A nanobody against a DUF2190 family protein

The starting design is a 122-residue nanobody that rests against strands and loops of its target, a DUF2190 family protein, mainly through its CDR2 and CDR3 loops. All structures and binding effects here are computed, not measured.

Target: MRNKIYNGDTLTLPAPYDVLSGDPVLIGNLFLVASVGAKKGEPFSGEAEGAFNLPKDPALVVAVGDLIYLDPATRVCVAKAAGKHLIGAAIAPTGNGAGTVAVRLNATTTMVAA

Starting design: AVQLQASGGGFVQPGGSLRLSCAASGFTFEDYIMGWFRQAPGKEREFVSYIFRPGGTTYYEDSVKGRFTISRDNSKNTVYLQMNSLRAEDTATYYCAAISPSGYYIPPEKYWGQGTQVTVSS

Structure prediction before any mutation:
Amino acid sequence: MRNKIYNGDTLTLPAPYDVLSGDPVLIGNLFLVASVGAKKGEPFSGEAEGAFNLPKDPALVVAVGDLIYLDPATRVCVAKAAGKHLIGAAIAPTGNGAGTVAVRLNATTTMVAA
Amino acid sequence: AVQLQASGGGFVQPGGSLRLSCAASGFTFEDYIMGWFRQAPGKEREFVSYIFRPGGTTYYEDSVKGRFTISRDNSKNTVYLQMNSLRAEDTATYYCAAISPSGYYIPPEKYWGQGTQVTVSS
Repeated sequence: MRNKIYNGDTLTLPAPYDVLSGDPVLIGNLFLVASVGAKKGEPFSGEAEGAFNLPKDPALVVAVGDLIYLDPATRVCVAKAAGKHLIGAAIAPTGNGAGTVAVRLNATTTMVAA
Repeated sequence: AVQLQASGGGFVQPGGSLRLSCAASGFTFEDYIMGWFRQAPGKEREFVSYIFRPGGTTYYEDSVKGRFTISRDNSKNTVYLQMNSLRAEDTATYYCAAISPSGYYIPPEKYWGQGTQVTVSS
């Protein structure tokens, strides 16, 4: 296949800001979880697929299979609301007061809620 | 080994202020979500506040919003809780917590310090 660059499940891109390993990273509608961090402007490696523990608004209560949205300003998982980016679905329940949510990424571009 | 040393508790009158500190060691401090929890006698430990990494978004339990402020100093490996306008219902043992951002556990491992007692009484 002559037009394939690579598999696309892991990307190396210029960091849009300083990035640590494990950080949610949003570049337009491209959502990644950093596997290797970098300073802004330097290349980082990010995973576009897989399941990850991500930071969540402690008020968010989810069951397995609930859709998970990311706030583009805070990069924290939140409930569906206008301007938030769909990134995947929960793979475990998590309740009020918890600081993380386990998310399986949808492995596509994000969809911004209306 | 992960170590968290909370301090700054004490006795205070209603409406008073206290500042709690939690010194951390044994991990890369800036990688962790830091938080405060509290436990009153006979009650379950409850979430008070989180500060996300690095020096990021903060969240508060509803009853402390506007009165408590969490902050962190990554250069000193220390998280703080400024508690203003204290009320009798804030009486509890306060614990700082560190949440690992990585690993295979669901939920991630959470590490606790020794608590510091806060007592609000006239």

Numbering is sequential along each chain, with no antibody scheme, and residues are the binder's unless marked as the target's. Framework Phe47 joins Tyr50 and Tyr59 of CDR2 around target Pro58. Nearby, Phe52 meets target Val76, Thr57 meets target Thr74, and Arg53 pairs with target Asp23. CDR3 contributes Tyr105, Ile106 and Pro108. Each mutant is built on and compared with the template, the best design so far.

Q: Tyr59 contacts target Asp57, Pro58 and Val76, Gly103 grazes target Asn53, and Ile106 meets target Ile91 and Ala102. Is Tyr59→Trp + Gly103→His + Ile106→Leu likely to make the binder stickier?

A: No, it is predicted to be far less sticky. No reliable pose emerges. The larger rings may crowd the interface, but no single mutation can be blamed.

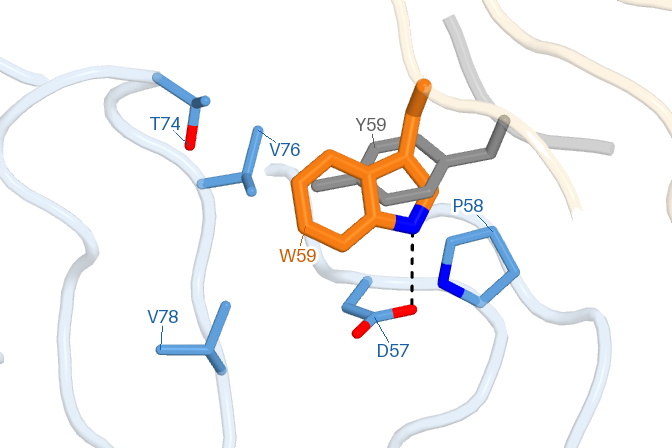
Tyr59→Trp, with the old side chain gray, the new one orange, and target residues including Asp57, Pro58 and Val76 blue. The close-ups each come from a single predicted structure, whose polar contacts are dashed; only those that persist from model to model count as bonds in the text.

Q: Tyr50 hydrogen-bonds to the backbone of target Gly97 and Gly99, Arg53 pairs with target Asp23, and Tyr59 covers target Pro58. Is it true that Tyr50→Val + Arg53→Val + Tyr59→Ser would leave binding unaffected?

A: No, predicted binding drops. The pose is uncertain, but these short side chains probably cannot reach the old partners.

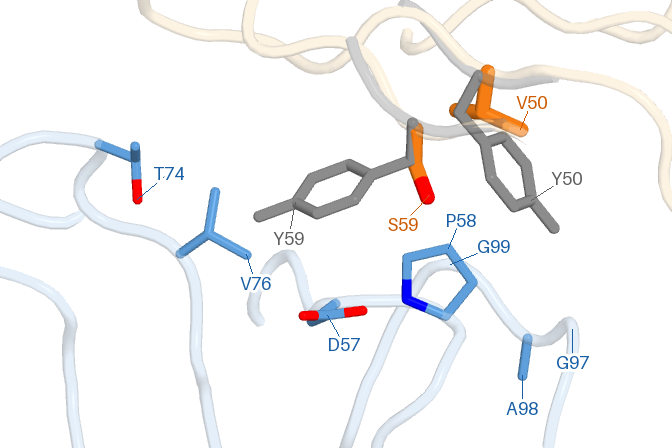
Tyr50→Val + Tyr59→Ser, laid onto the earlier pose near target Pro58 and Gly99.

Q: Tyr50 lies against target Pro58, Ala98 and Gly99, Phe52 against target Pro55, Lys56 and Val76, and Ile106 against target Ile91 and Ala102. What verdict would you give Tyr50→Leu + Phe52→Lys + Ile106→Asn?

A: Unfavourable; computed binding goes down sharply. The mutant cannot be placed confidently. Lysine and asparagine plausibly suit these largely nonpolar patches poorly.

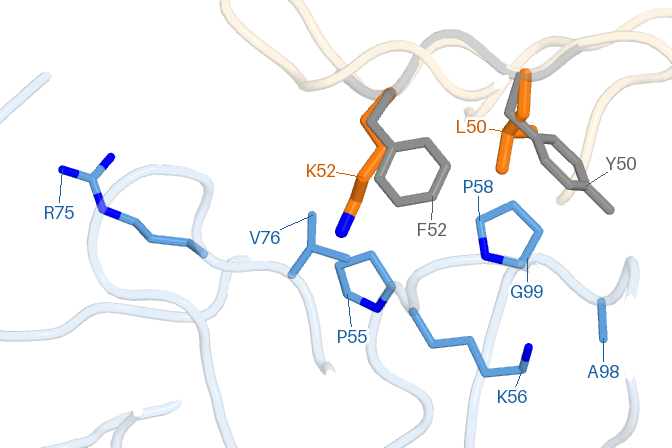
Tyr50→Leu + Phe52→Lys, laid onto the earlier pose near target Pro55, Pro58 and Val76.

Q: Tyr50 bonds to the target backbone, and Pro108 rests on target Asn53 and Thr100. I need a binder at least as good as the template. Does Tyr50→His + Pro108→Tyr clear that bar?

A: No, it is predicted to fall far short, with no dependable pose. Histidine may lack tyrosine's reach, and losing proline may loosen CDR3.

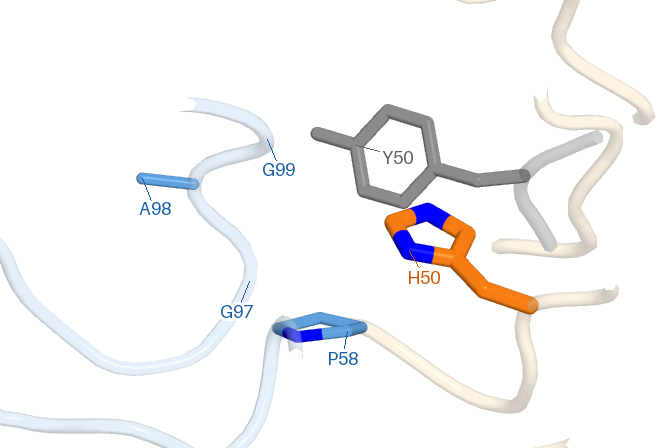
Tyr50→His beside target Pro58, Gly97, Ala98 and Gly99.

Q: Phe52 touches target Pro55, Lys56 and Val76, while Arg53 holds target Asp23 and the backbone of target Ser21. Is Phe52→Tyr + Arg53→Lys better, worse or the same as the template?

A: Far worse in the prediction, although both mutations look conservative. The contacts are unresolved. Lysine keeps the charge but may be unable to hold both partners as arginine's branched tip can.

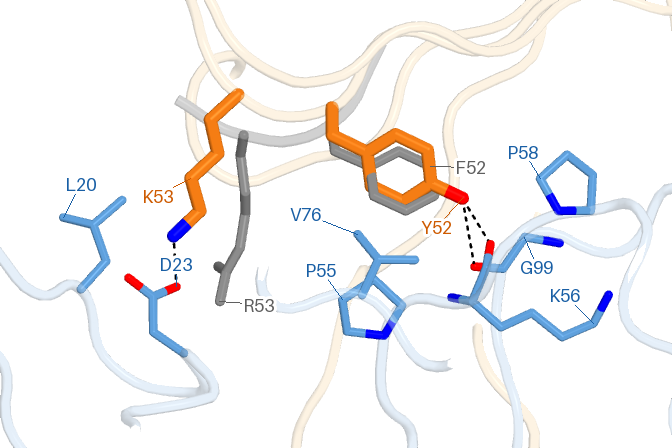
Phe52→Tyr + Arg53→Lys with target Asp23, Pro55 and Lys56.

Q: Thr57 leans on target Thr74, and Tyr59 on target Asp57, Pro58 and Val76. Is Thr57→Asn + Tyr59→His predicted to be an improvement?

A: No, a large step backward. Without a trustworthy pose, lost packing from the threonine methyl and the larger ring is only a possible reason.

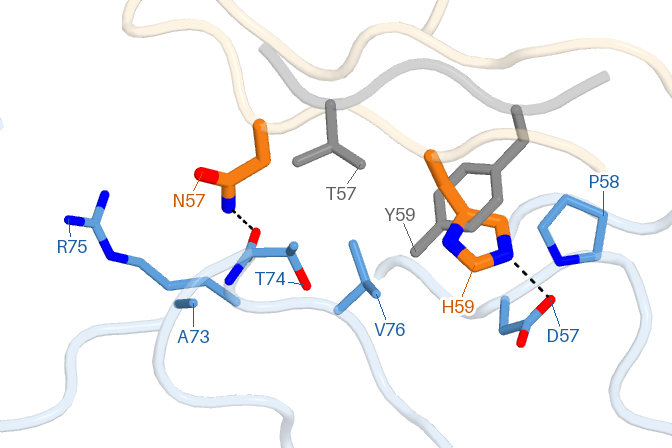
Thr57→Asn + Tyr59→His near target Asp57, Pro58 and Thr74.

Q: Phe52 sits against target Pro55, Lys56 and Val76, and Tyr59 against target Asp57, Pro58 and Val76. Is Phe52→Tyr + Tyr59→Arg likely to make the binder stickier?

A: Yes, it is predicted to be stickier, and it becomes the template. Tyr52 still contacts target Pro55 and Val76 and adds a hydrogen bond to the backbone of target Lys56. Arg59 stays against target Pro58 and forms a salt bridge with target Asp57. Either new polar link could account for the gain. Since Tyr52 is tolerated here, Lys53 is the likelier cause of the earlier loss with Phe52→Tyr + Arg53→Lys.

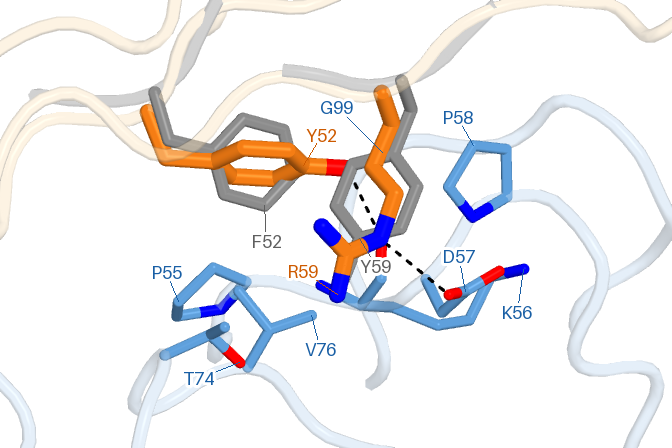
Phe52→Tyr + Tyr59→Arg with target Lys56, Asp57 and Pro58.

Q: Gly55 brushes target Arg75, Thr57 now bonds to the backbone of target Thr74, and Pro108 meets target Asn53 and Thr100. Would Gly55→Gln + Thr57→Pro + Pro108→Ala leave binding unaffected?

A: No, modelled binding drops steeply, and no clear pose remains. Proline has neither a hydroxyl nor a backbone NH, so it may break the bond at position 57 or distort CDR2.

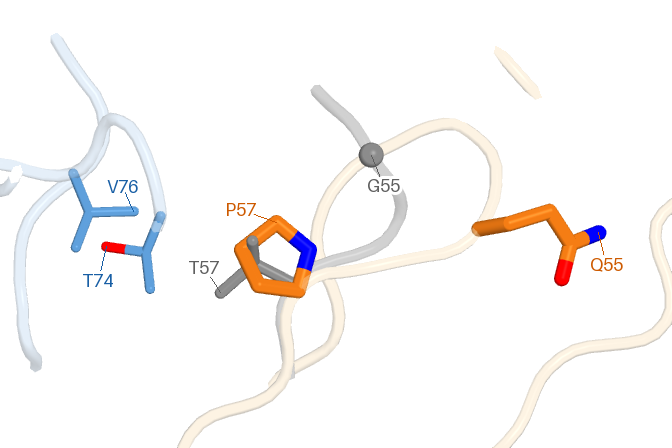
Gly55→Gln + Thr57→Pro near target Thr74 and Val76.

Q: Thr57 holds target Thr74, Arg59 pairs with target Asp57, and Pro108 touches target Asn53 and Thr100. What is your verdict on Thr57→Leu + Arg59→Ser + Pro108→Ser?

A: Strongly unfavourable; predicted binding goes down. The placement is unclear, but serine cannot form the salt bridge, which probably contributes.

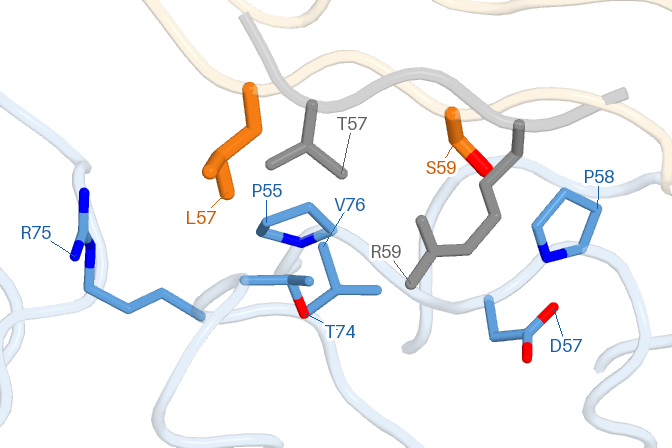
Thr57→Leu + Arg59→Ser beside target Asp57, Pro58 and Thr74.

Q: Asp31 skims target Leu20, Pro54 skims target Asp23, Pro24, Thr74 and Arg75, and Gly55 just reaches target Arg75. Does Asp31→Glu + Pro54→Ser + Gly55→Gln at least match the template?

A: Yes, it surpasses it in the prediction, and all three mutations carry forward. Gln55 hydrogen-bonds to target Arg75 and the backbone of target Thr74, and Arg59 gains a bond to that threonine. Glu31 and Ser54 remain marginal contacts. Glutamine offers the most visible explanation, but it also appeared in a losing mutant, so its benefit may depend on its neighbours.

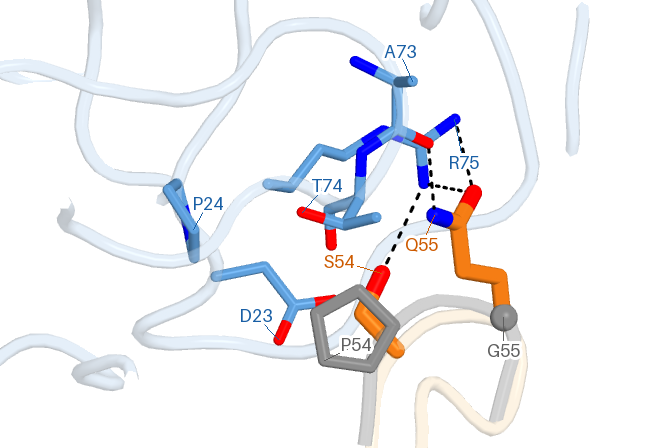
Pro54→Ser + Gly55→Gln with target Asp23, Thr74 and Arg75.

Q: Ile33 lightly contacts target Pro55, Gly99 and Thr100, Arg59 engages target Asp57, Pro58 and Thr74, and Pro108 meets target Asn53 and Thr100. Is Ile33→Trp + Arg59→Ser + Pro108→Thr better, worse or the same?

A: Far worse, as computed, with no settled pose. Arg59 and Pro108 are again lost together, so tryptophan's bulk need not be the cause.

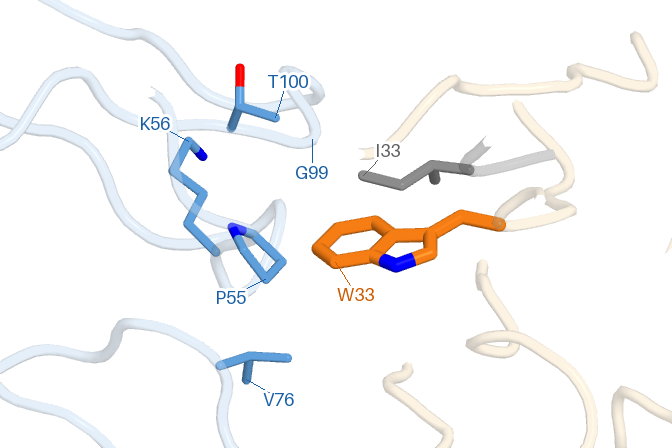
Ile33→Trp near target Pro55, Gly99 and Thr100.

Q: Glu30 grazes target Leu20, Pro101 has no lasting target contact, and Tyr105 bonds through its backbone to target Asn53. Is Glu30→Arg + Pro101→Val + Tyr105→Arg predicted to improve on the template?

A: Yes, an improvement, and this becomes the template. Arg30 still only grazes target Leu20, Val101 brushes target Asn53, and Arg105 keeps the backbone bond, which needs no particular side chain. These nearly unchanged contacts do not explain the gain.

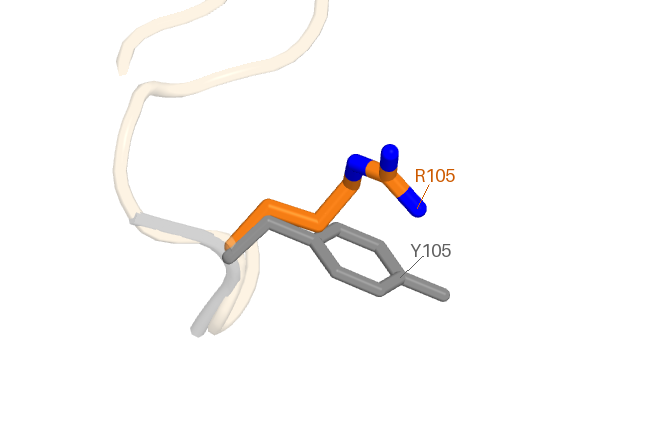
Tyr105→Arg, with no target residue close enough to be drawn.

Q: Arg53 engages target Leu20, Ser21 and Asp23, while Val101 and Gly103 skim target Asn53. Is Arg53→Gln + Val101→Glu + Gly103→Leu likely to make the binder stickier?

A: No, it is expected to be much less sticky. Gln53 scarcely reaches target Leu20 and Asp23, Glu101 grazes target Ser21, and Leu103 finds no steady partner. Arg30 and Glu31 settle against target Leu20, and Ile33 against target Pro55, but this packing apparently cannot replace Arg53's salt bridge and hydrogen bond.

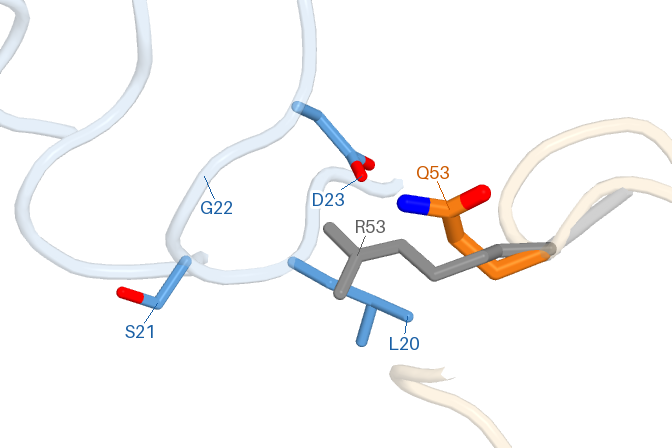
Arg53→Gln beside target Leu20, Ser21 and Asp23.

Q: Glu31 brushes target Leu20, Arg53 pairs with target Asp23, and Pro108 rests on target Asn53 and Thr100. Is it true that Glu31→Asp + Arg53→Asn + Pro108→Lys would leave binding unaffected?

A: No, predicted binding drops heavily, and the pose is unreliable. Earlier templates tolerate Asp31, so suspicion falls on the other two mutations.

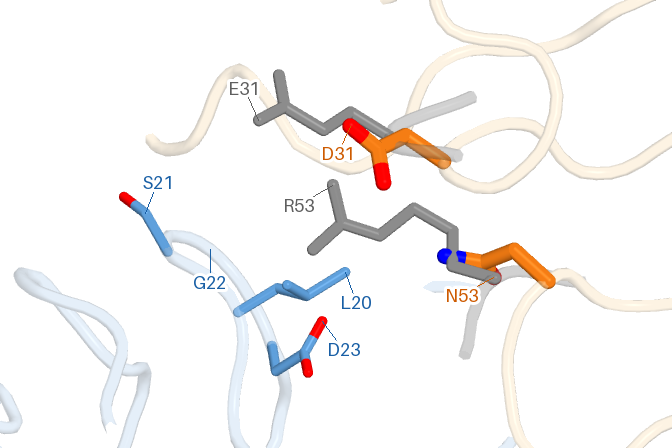
Glu31→Asp + Arg53→Asn near target Leu20, Ser21 and Asp23.

Q: Arg53 and Arg59 pair with target Asp23 and Asp57 respectively, and Thr57 bonds to target Thr74. What verdict would you give Arg53→Thr + Thr57→Asn + Arg59→Met?

A: Unfavourable; computed binding goes far down. No convincing pose is found, plausibly because both target aspartates lose their positive partners.

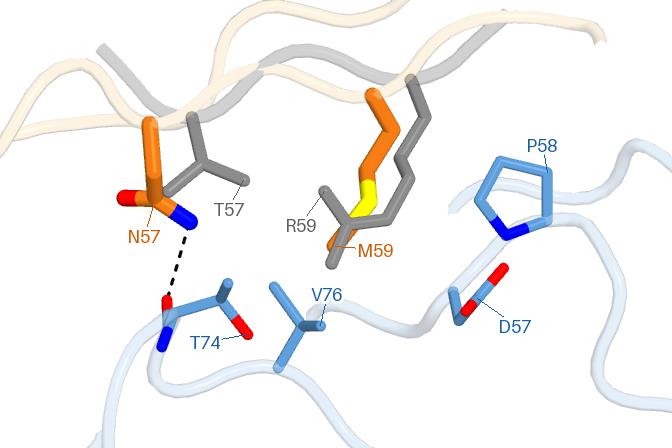
Thr57→Asn + Arg59→Met with target Asp57, Pro58 and Thr74.

Q: Arg53 holds target Leu20, Ser21 and Asp23, and Ile106 touches target Ala102. I need a binder no weaker than the template. Does Arg53→Val + Ile106→Phe qualify?

A: No, it is predicted to fall far short, and its contacts are uncertain. Every mutant lacking Arg53 has lost ground, so phenylalanine cannot be judged separately.

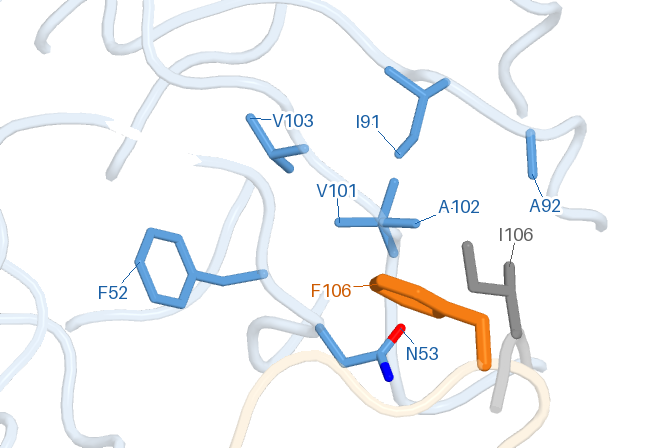
Ile106→Phe, laid onto the earlier pose near target Ile91 and Ala102.

Q: Arg30 skims target Leu20, Tyr50 bonds to the backbone of target Gly97 and Gly99, and Arg59 pairs with target Asp57. Is Arg30→Ile + Tyr50→Asn + Arg59→Met better, worse or the same?

A: Far worse, as modelled. Ile30 remains peripheral, Asn50 only brushes target Pro58 and Gly99, and Met59 lies against target Asp57 and Pro58 without a salt bridge. The lost polar links and ring packing probably explain the decline.

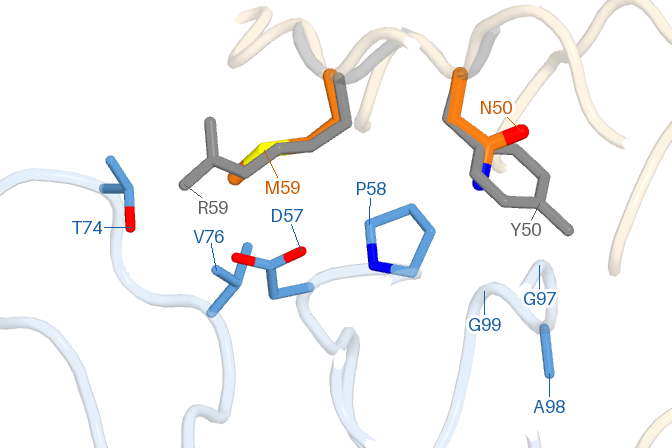
Tyr50→Asn + Arg59→Met near target Asp57, Pro58 and Gly99.

The best design carries Glu30→Arg + Asp31→Glu + Phe52→Tyr + Pro54→Ser + Gly55→Gln + Tyr59→Arg + Pro101→Val + Tyr105→Arg. It is predicted to bind far better than the start, with a confidently modelled interface.

Final design: AVQLQASGGGFVQPGGSLRLSCAASGFTFREYIMGWFRQAPGKEREFVSYIYRSQGTTRYEDSVKGRFTISRDNSKNTVYLQMNSLRAEDTATYYCAAISVSGYRIPPEKYWGQGTQVTVSS

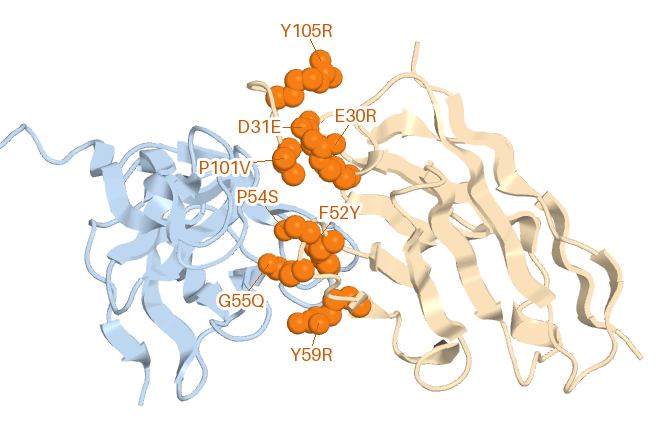
The final complex, with the target pale blue, the binder pale orange and side chains that differ from the start as orange spheres.

The predictions favour an interface carried by CDR2, with arginines at 53 and 59 facing target Asp23 and Asp57. Tyrosines at 50 and 52 lay their rings against target Pro58 and Pro55 while hydrogen-bonding to the target backbone. Neutral polar Gln55 and Thr57 engage target Arg75 and Thr74. Nonpolar Phe47, Ile106 and Pro108 supply the surrounding packing, and position 105 bonds through its backbone.

Because the mutations come in groups, these preferences remain inferences. The predictions argue against replacing Arg53, even with lysine, shortening Tyr50, removing the charge of Arg59, or exchanging Thr57 or Pro108. They favour keeping those anchors while adding polar partners for nearby target groups.